User: How can a small protein cover a site that mixes an exposed strand edge, greasy helix faces and scattered charges? The target is a bacterial xylose isomerase-like TIM barrel domain-containing protein.

Target: MARDRFAFIRTLVELQDLLLNIGLANVGYVLDTFHWHCAEDSVEQILALDPASIASVDLNDARADLSRDAQIDGSRHLPLATGVIDLKSFLQALVQINYTGPIRAEPFNQALNDMDNEAALAATHKAMSAAFTLVR

Starting minibinder: SEDDFLEDFLDRVRRLVRRDDSDDDRRFFFSPGPDDGELVFVFVLRDKKKDKYKFRAFDEDGNEIEVDDN

Here is the predicted structure of the unmutated complex.
Amino acid sequence: MARDRFAFIRTLVELQDLLLNIGLANVGYVLDTFHWHCAEDSVEQILALDPASIASVDLNDARADLSRDAQIDGSRHLPLATGVIDLKSFLQALVQINYTGPIRAEPFNQALNDMDNEAALAATHKAMSAAFTLVR
Amino acid sequence: SEDDFLEDFLDRVRRLVRRDDSDDDRRFFFSPGPDDGELVFVFVLRDKKKDKYKFRAFDEDGNEIEVDDN
């Protein structure tokens, strides 16, 4: 079985619709730290990407109580909550290729989902700010 | 300029949110600022009752930045 080495590909919907009407293939990647980690993808694979081909980035962490192969796609953490995913190496690669597009928190985390909006905002802002201190 | 960057980023987030058929009420986006500047955070709330979105922007320290909802 070939291991999935690509992050989820998610194209910009508006641009994709326009390019499909002209007959051009739309190429855009969604880079997801969870899938990058679970697939054992490399920093070199990120460094080889054209940053314009990256539509967005999903940032998260993985459960520390599960092995890599046992991770559950719908059960993750905010960045740095567990330290399982090597976020520093991932983010350093994005800085090196000068990626400046959107980055989304994608924690798929029930405790966060149960928070009210202000609490969820504060927790997510804190986690994402802490993640970016890794590459300053 | 930083104002041009923020407006462009907000416009991209608005387009992504409005075209996405996800049922997710809360979305969190951020981007590094230009020239190694501060991170900008955007929090998106969907009001399902009115089928409307509220956009709130924050700087790296957590201070809210005034944004145009339109």

Model: It needs to satisfy backbone hydrogen bonds while burying nonpolar surface. Initially, binder F28 and F30 pair their backbones with target A105 and I103, while their side chains join binder F41 and F43 against the target's helices. All structures and outcomes here are computed predictions, not measurements.

User: What happens in the first trial, F28W?

Model: It gives a predicted loss. Binder F28, on the first strand, nestles against target A120, L121 and T124. Tryptophan may be too bulky there, though the variant cannot be placed reliably.

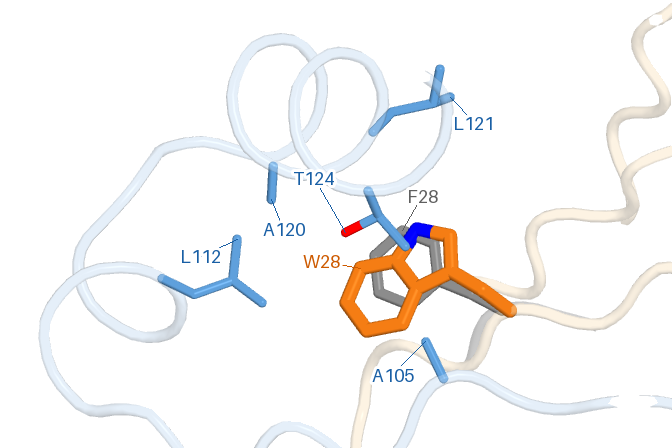
F28W near target A105, A120, L121 and T124, with the old side chain gray, the new one orange and target residues blue. In every panel, a dashed line is a polar contact in that particular model; the text counts only contacts that most of the models share.

User: And R12A, R19D and L39I together?

Model: A predicted loss follows. The binder's helical arginines only graze the target, while its loop residue L39 rests on target F132. The new arrangement is uncertain, and no single substitution can be blamed.

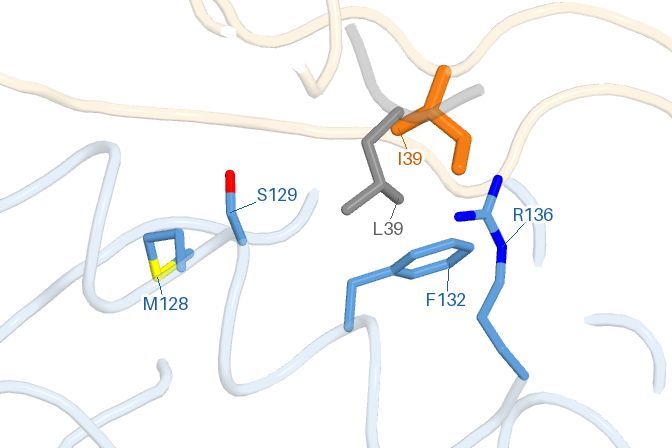
L39I beside target M128, S129, F132 and R136.

User: What about F9Y, F29Y and F43L?

Model: This too is a predicted loss. The original phenylalanines meet target P102, R104 and the N117/L121 patch, respectively. Added hydroxyls or a missing ring could disturb that packing, but no dependable structure shows which.

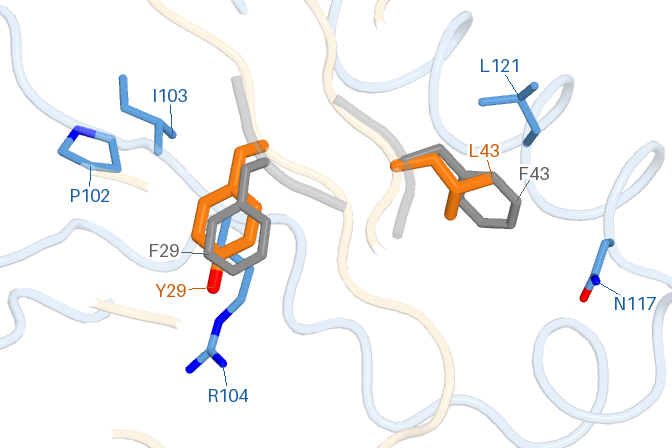
F29Y and F43L with target P102, R104, N117 and L121.

User: How does D61T fare?

Model: The prediction is essentially unchanged. Either side chain in this binder loop merely brushes target H125, so the starting design remains the running best.

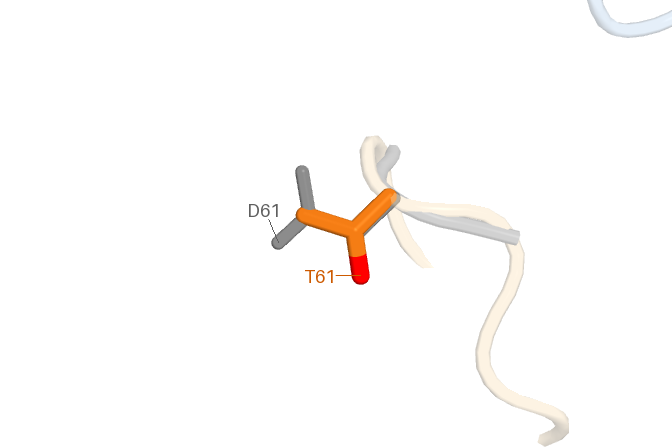
D61T, with no target residue close enough to draw.

User: What do R12G, L39I and F43L do?

Model: They bring a large predicted loss, with no trustworthy placement. Glycine may loosen the binder's helix, while the other substitutions reshape side chains that cover target F132, N117 and L121.

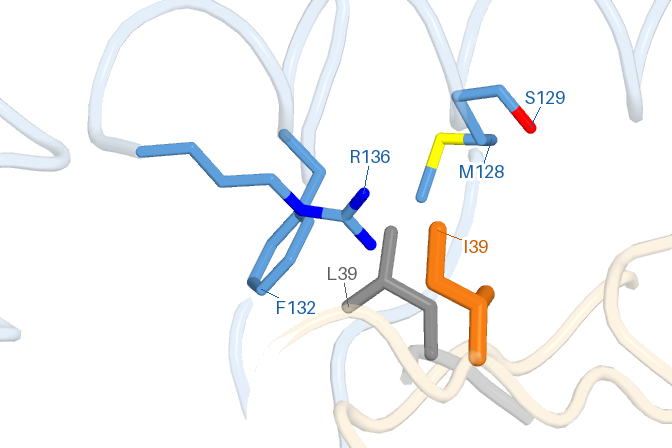
L39I near target M128, S129, F132 and R136.

User: And R19K?

Model: It makes little predicted difference and is not kept. Arginine skims target V13, E14 and D17; lysine retains the charge without a lasting contact.

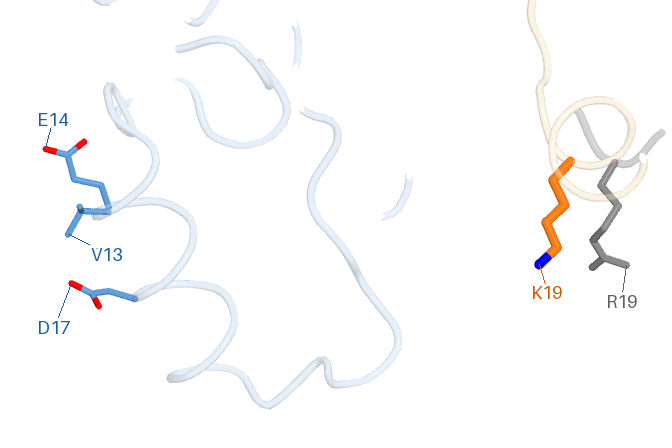
R19K with target V13, E14 and D17.

User: What of F29I with S31N?

Model: The pair yields a predicted loss. Binder F29 lies against target R104, and binder S31 hydrogen-bonds to the backbone of target T100. Either contact might suffer, but the variant's position is unresolved.

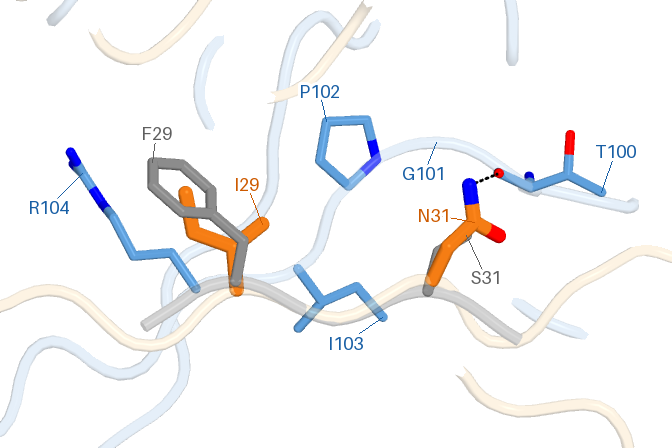
F29I and S31N along target T100 through R104.

User: And S31G alone?

Model: This is a predicted gain and becomes the running best. The serine's hydrogen bond disappears, but binder P32 now meets target T100, and binder D20 forms a salt bridge with target R104. Removing the side chain perhaps lets the strand settle more comfortably.

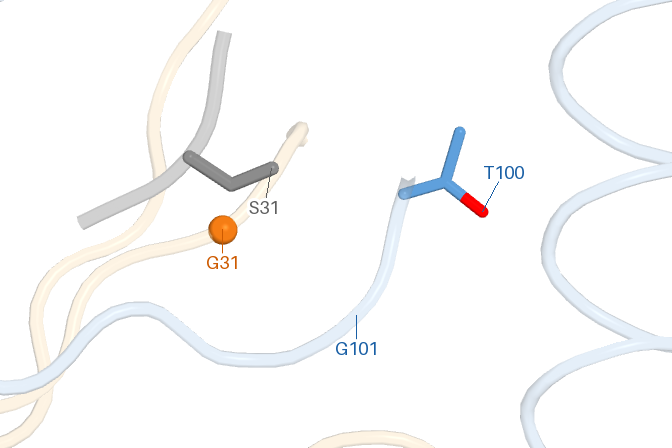
S31G beside target T100 and G101.

User: What comes of adding R19M, F43L and R56N?

Model: A large predicted loss, without a reliable structure. Binder R19 hardly reaches target A25, but R56N removes the charge that pairs with target E118, and F43L removes a ring from target L121. Each trial containing F43L loses, though none isolates it.

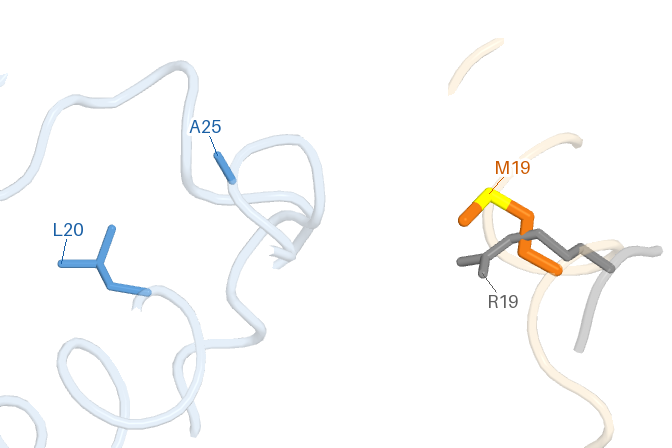
R19M near target L20 and A25.

User: How about E60W?

Model: It produces a predicted loss. This binder loop gives up its salt bridge with target R136, and tryptophan finds no steady partner. The backbone of binder D59 also loses its hydrogen bond to target H125.

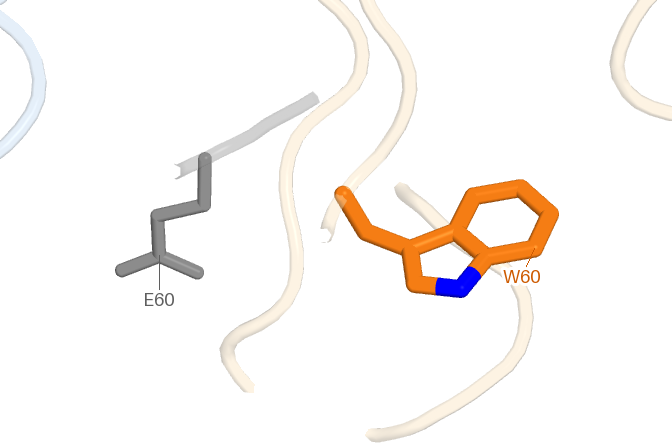
E60W, with the old binder overlaid on the new pose and no target residue near enough to draw.

User: And D8R with G33L?

Model: Together they give a predicted gain, and both carry forward. Where glycine offers no side chain, binder L33 reaches target L94, V95, I103 and F132, although binder E60 loses its salt bridge. Binder position 8 stays out of steady contact, so hydrophobic burial is the likelier explanation, but the trial does not separate them.

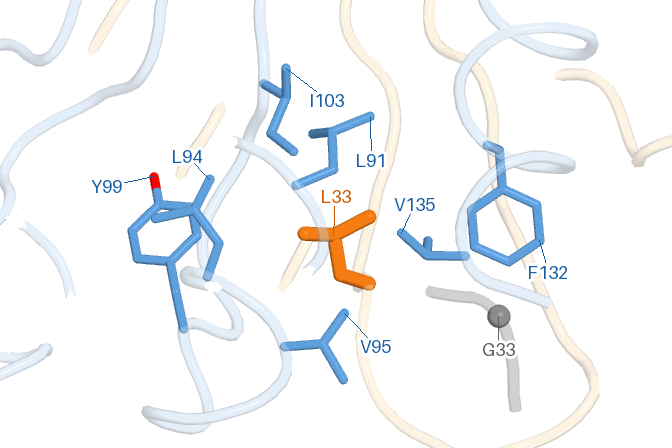
G33L among target L94, V95, I103 and F132, with the old binder overlaid on the new pose.

User: What does F9Q do?

Model: The predicted loss is large. The ring on the binder's helix covers target P102, whereas polar glutamine holds no contact. Backbone pairing with target A105 also slips from binder F28 to F29, suggesting that the ring helps position the strand.

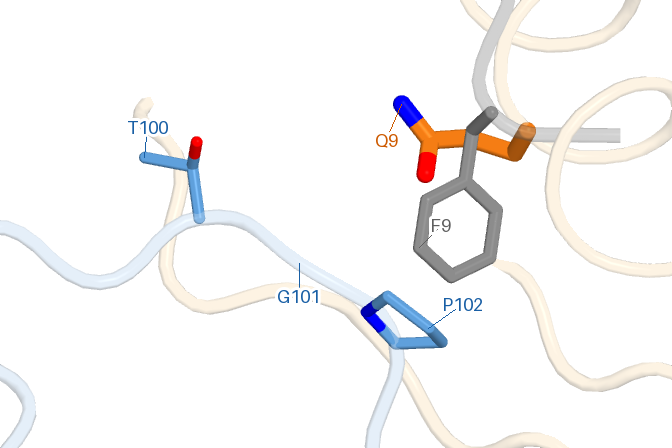
F9Q beside target T100, G101 and P102.

User: And F30W with D36E?

Model: They amount to a predicted loss. Binder W30 keeps the backbone pairing and still touches target M128 and F132, but trades packing against target L59 and I103 for S129. Binder E36 meets target T100. The indole's bulk may displace neighbors, though either substitution could be responsible.

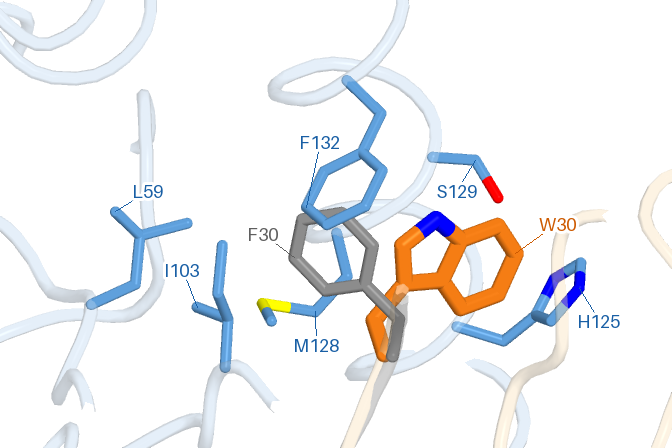
F30W among target L59, I103, M128, S129 and F132.

User: What about I65L?

Model: The prediction stays level, and isoleucine is retained. Neither side chain in this binder loop engages the target consistently.

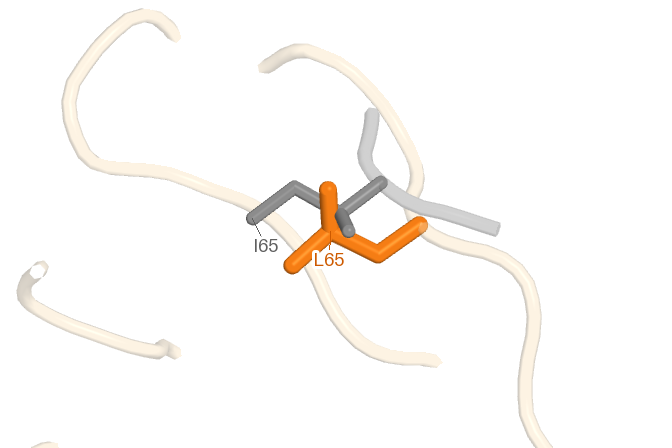
I65L, with no target residue within drawing distance.

User: How does F30Y fare?

Model: It earns a predicted gain and joins the running best. Like tryptophan, tyrosine keeps the backbone pairing while its ring leaves target L59 and I103. It lies against target H125, M128, S129 and F132 and also hydrogen-bonds to S129, so a hydroxyl-bearing ring seems to suit this partly polar helix face.

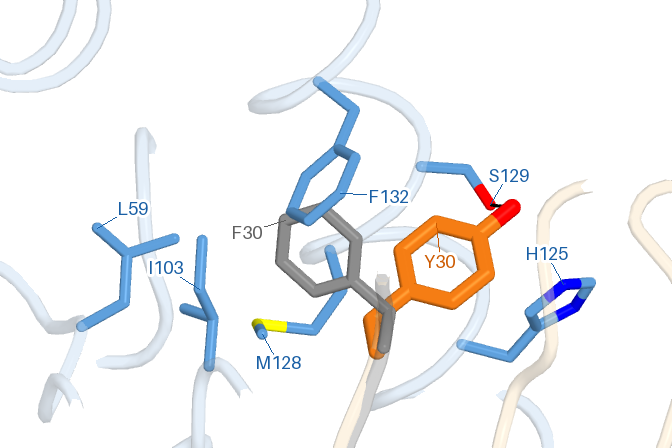
F30Y among target L59, I103, H125, M128, S129 and F132.

User: And D24R?

Model: The result is a large predicted loss. In this binder loop, arginine replaces repulsion from target E106 with a salt bridge and touches target F108, but approaches positively charged target R104. That repulsion may matter, yet the contacts hardly explain so large a drop.

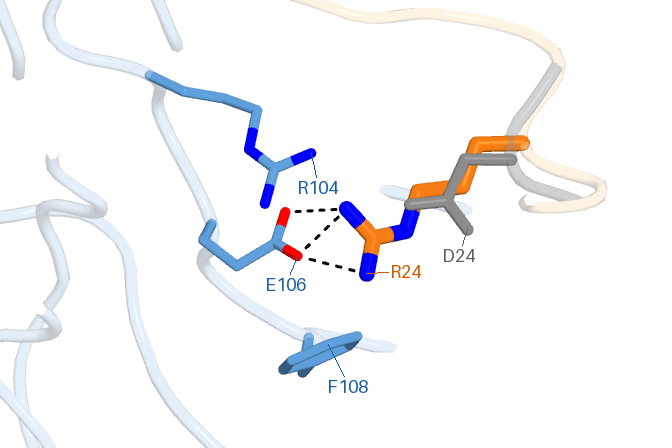
D24R with target R104, E106 and F108.

User: What happens with F28I?

Model: It shows a predicted loss. Isoleucine still touches target L121, but packing against target A120 and T124 disappears, along with backbone pairing to target A105. Since tryptophan also loses, phenylalanine's size and shape appear to fit this pose.

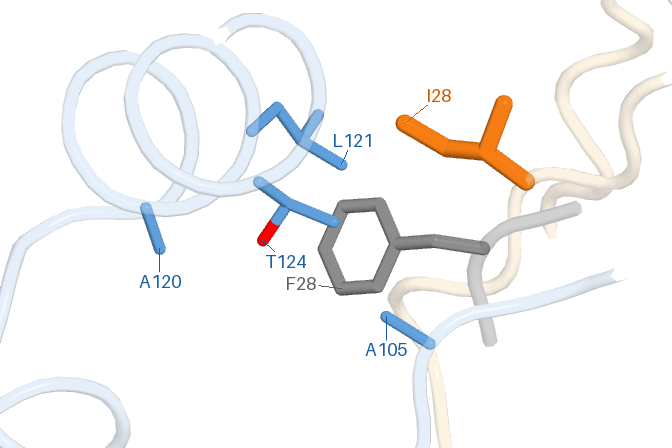
F28I near target A105, A120, L121 and T124.

User: And P32M, L39S and F55Y?

Model: The combination delivers a predicted gain and is kept. Binder M32 only grazes target T100, where proline packs. Binder S39 stays against target F132 and swaps packing on target R136 for a hydrogen bond, while binder position 55 remains without steady contact. The pose shifts too. Removing proline may free the strand to realign, but no substitution can take sole credit.

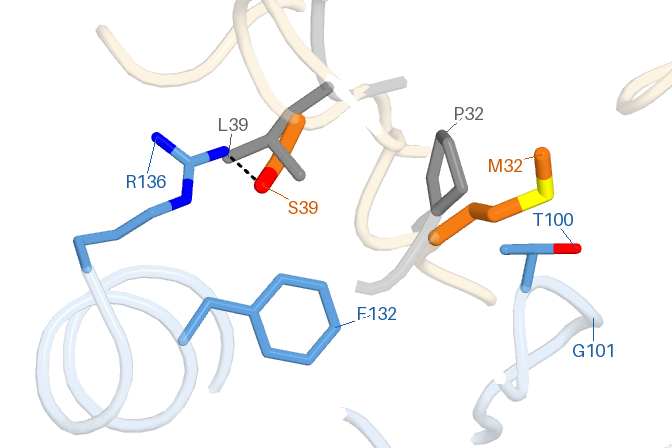
P32M and L39S with target T100, G101, F132 and R136.

User: Which design is best overall?

Model: The one carrying D8R, F30Y, S31G, P32M, G33L, L39S and F55Y, a large predicted gain over the start with a confidently modelled interface.

Final sequence: SEDDFLERFLDRVRRLVRRDDSDDDRRFFYGMLPDDGESVFVFVLRDKKKDKYKYRAFDEDGNEIEVDDN

Its first strand has slid by one residue. Binder F29 and G31 now pair with target A105 and I103, while binder F28 and Y30 face target R104, so the earlier explanations for those rings apply to the earlier alignment.

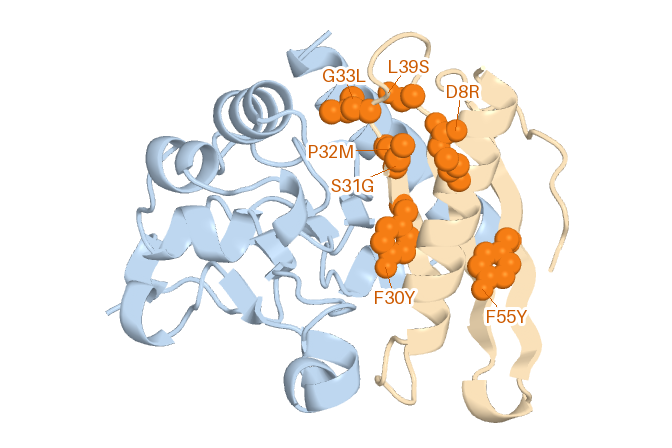
The final complex, with the target pale blue, the binder pale orange and side chains differing from the start as orange spheres.

User: So what does this target want from a binder?

Model: The predictions favor a strand paired with target I103 and A105, with glycine at binder position 31 and nonpolar packing around it. Binder F9, L16 and Y30 cover target P102, the binder's aromatic F29, F41, F43 and F58 line the helix from target L121 to F132, and binder L33 reaches target I103, F132 and V135.

At the rim they favor complementary polar groups: binder D20 and D25 for target R104, binder R56 for target E118, and binder S39 and E60 for target R136. Binder R27 hydrogen-bonds to the target backbone at L112 and M115.

In the designs where they are tried, the predictions disfavor glutamine at binder position 9, arginine at 24, isoleucine at 28, and tryptophan at 28 or 60.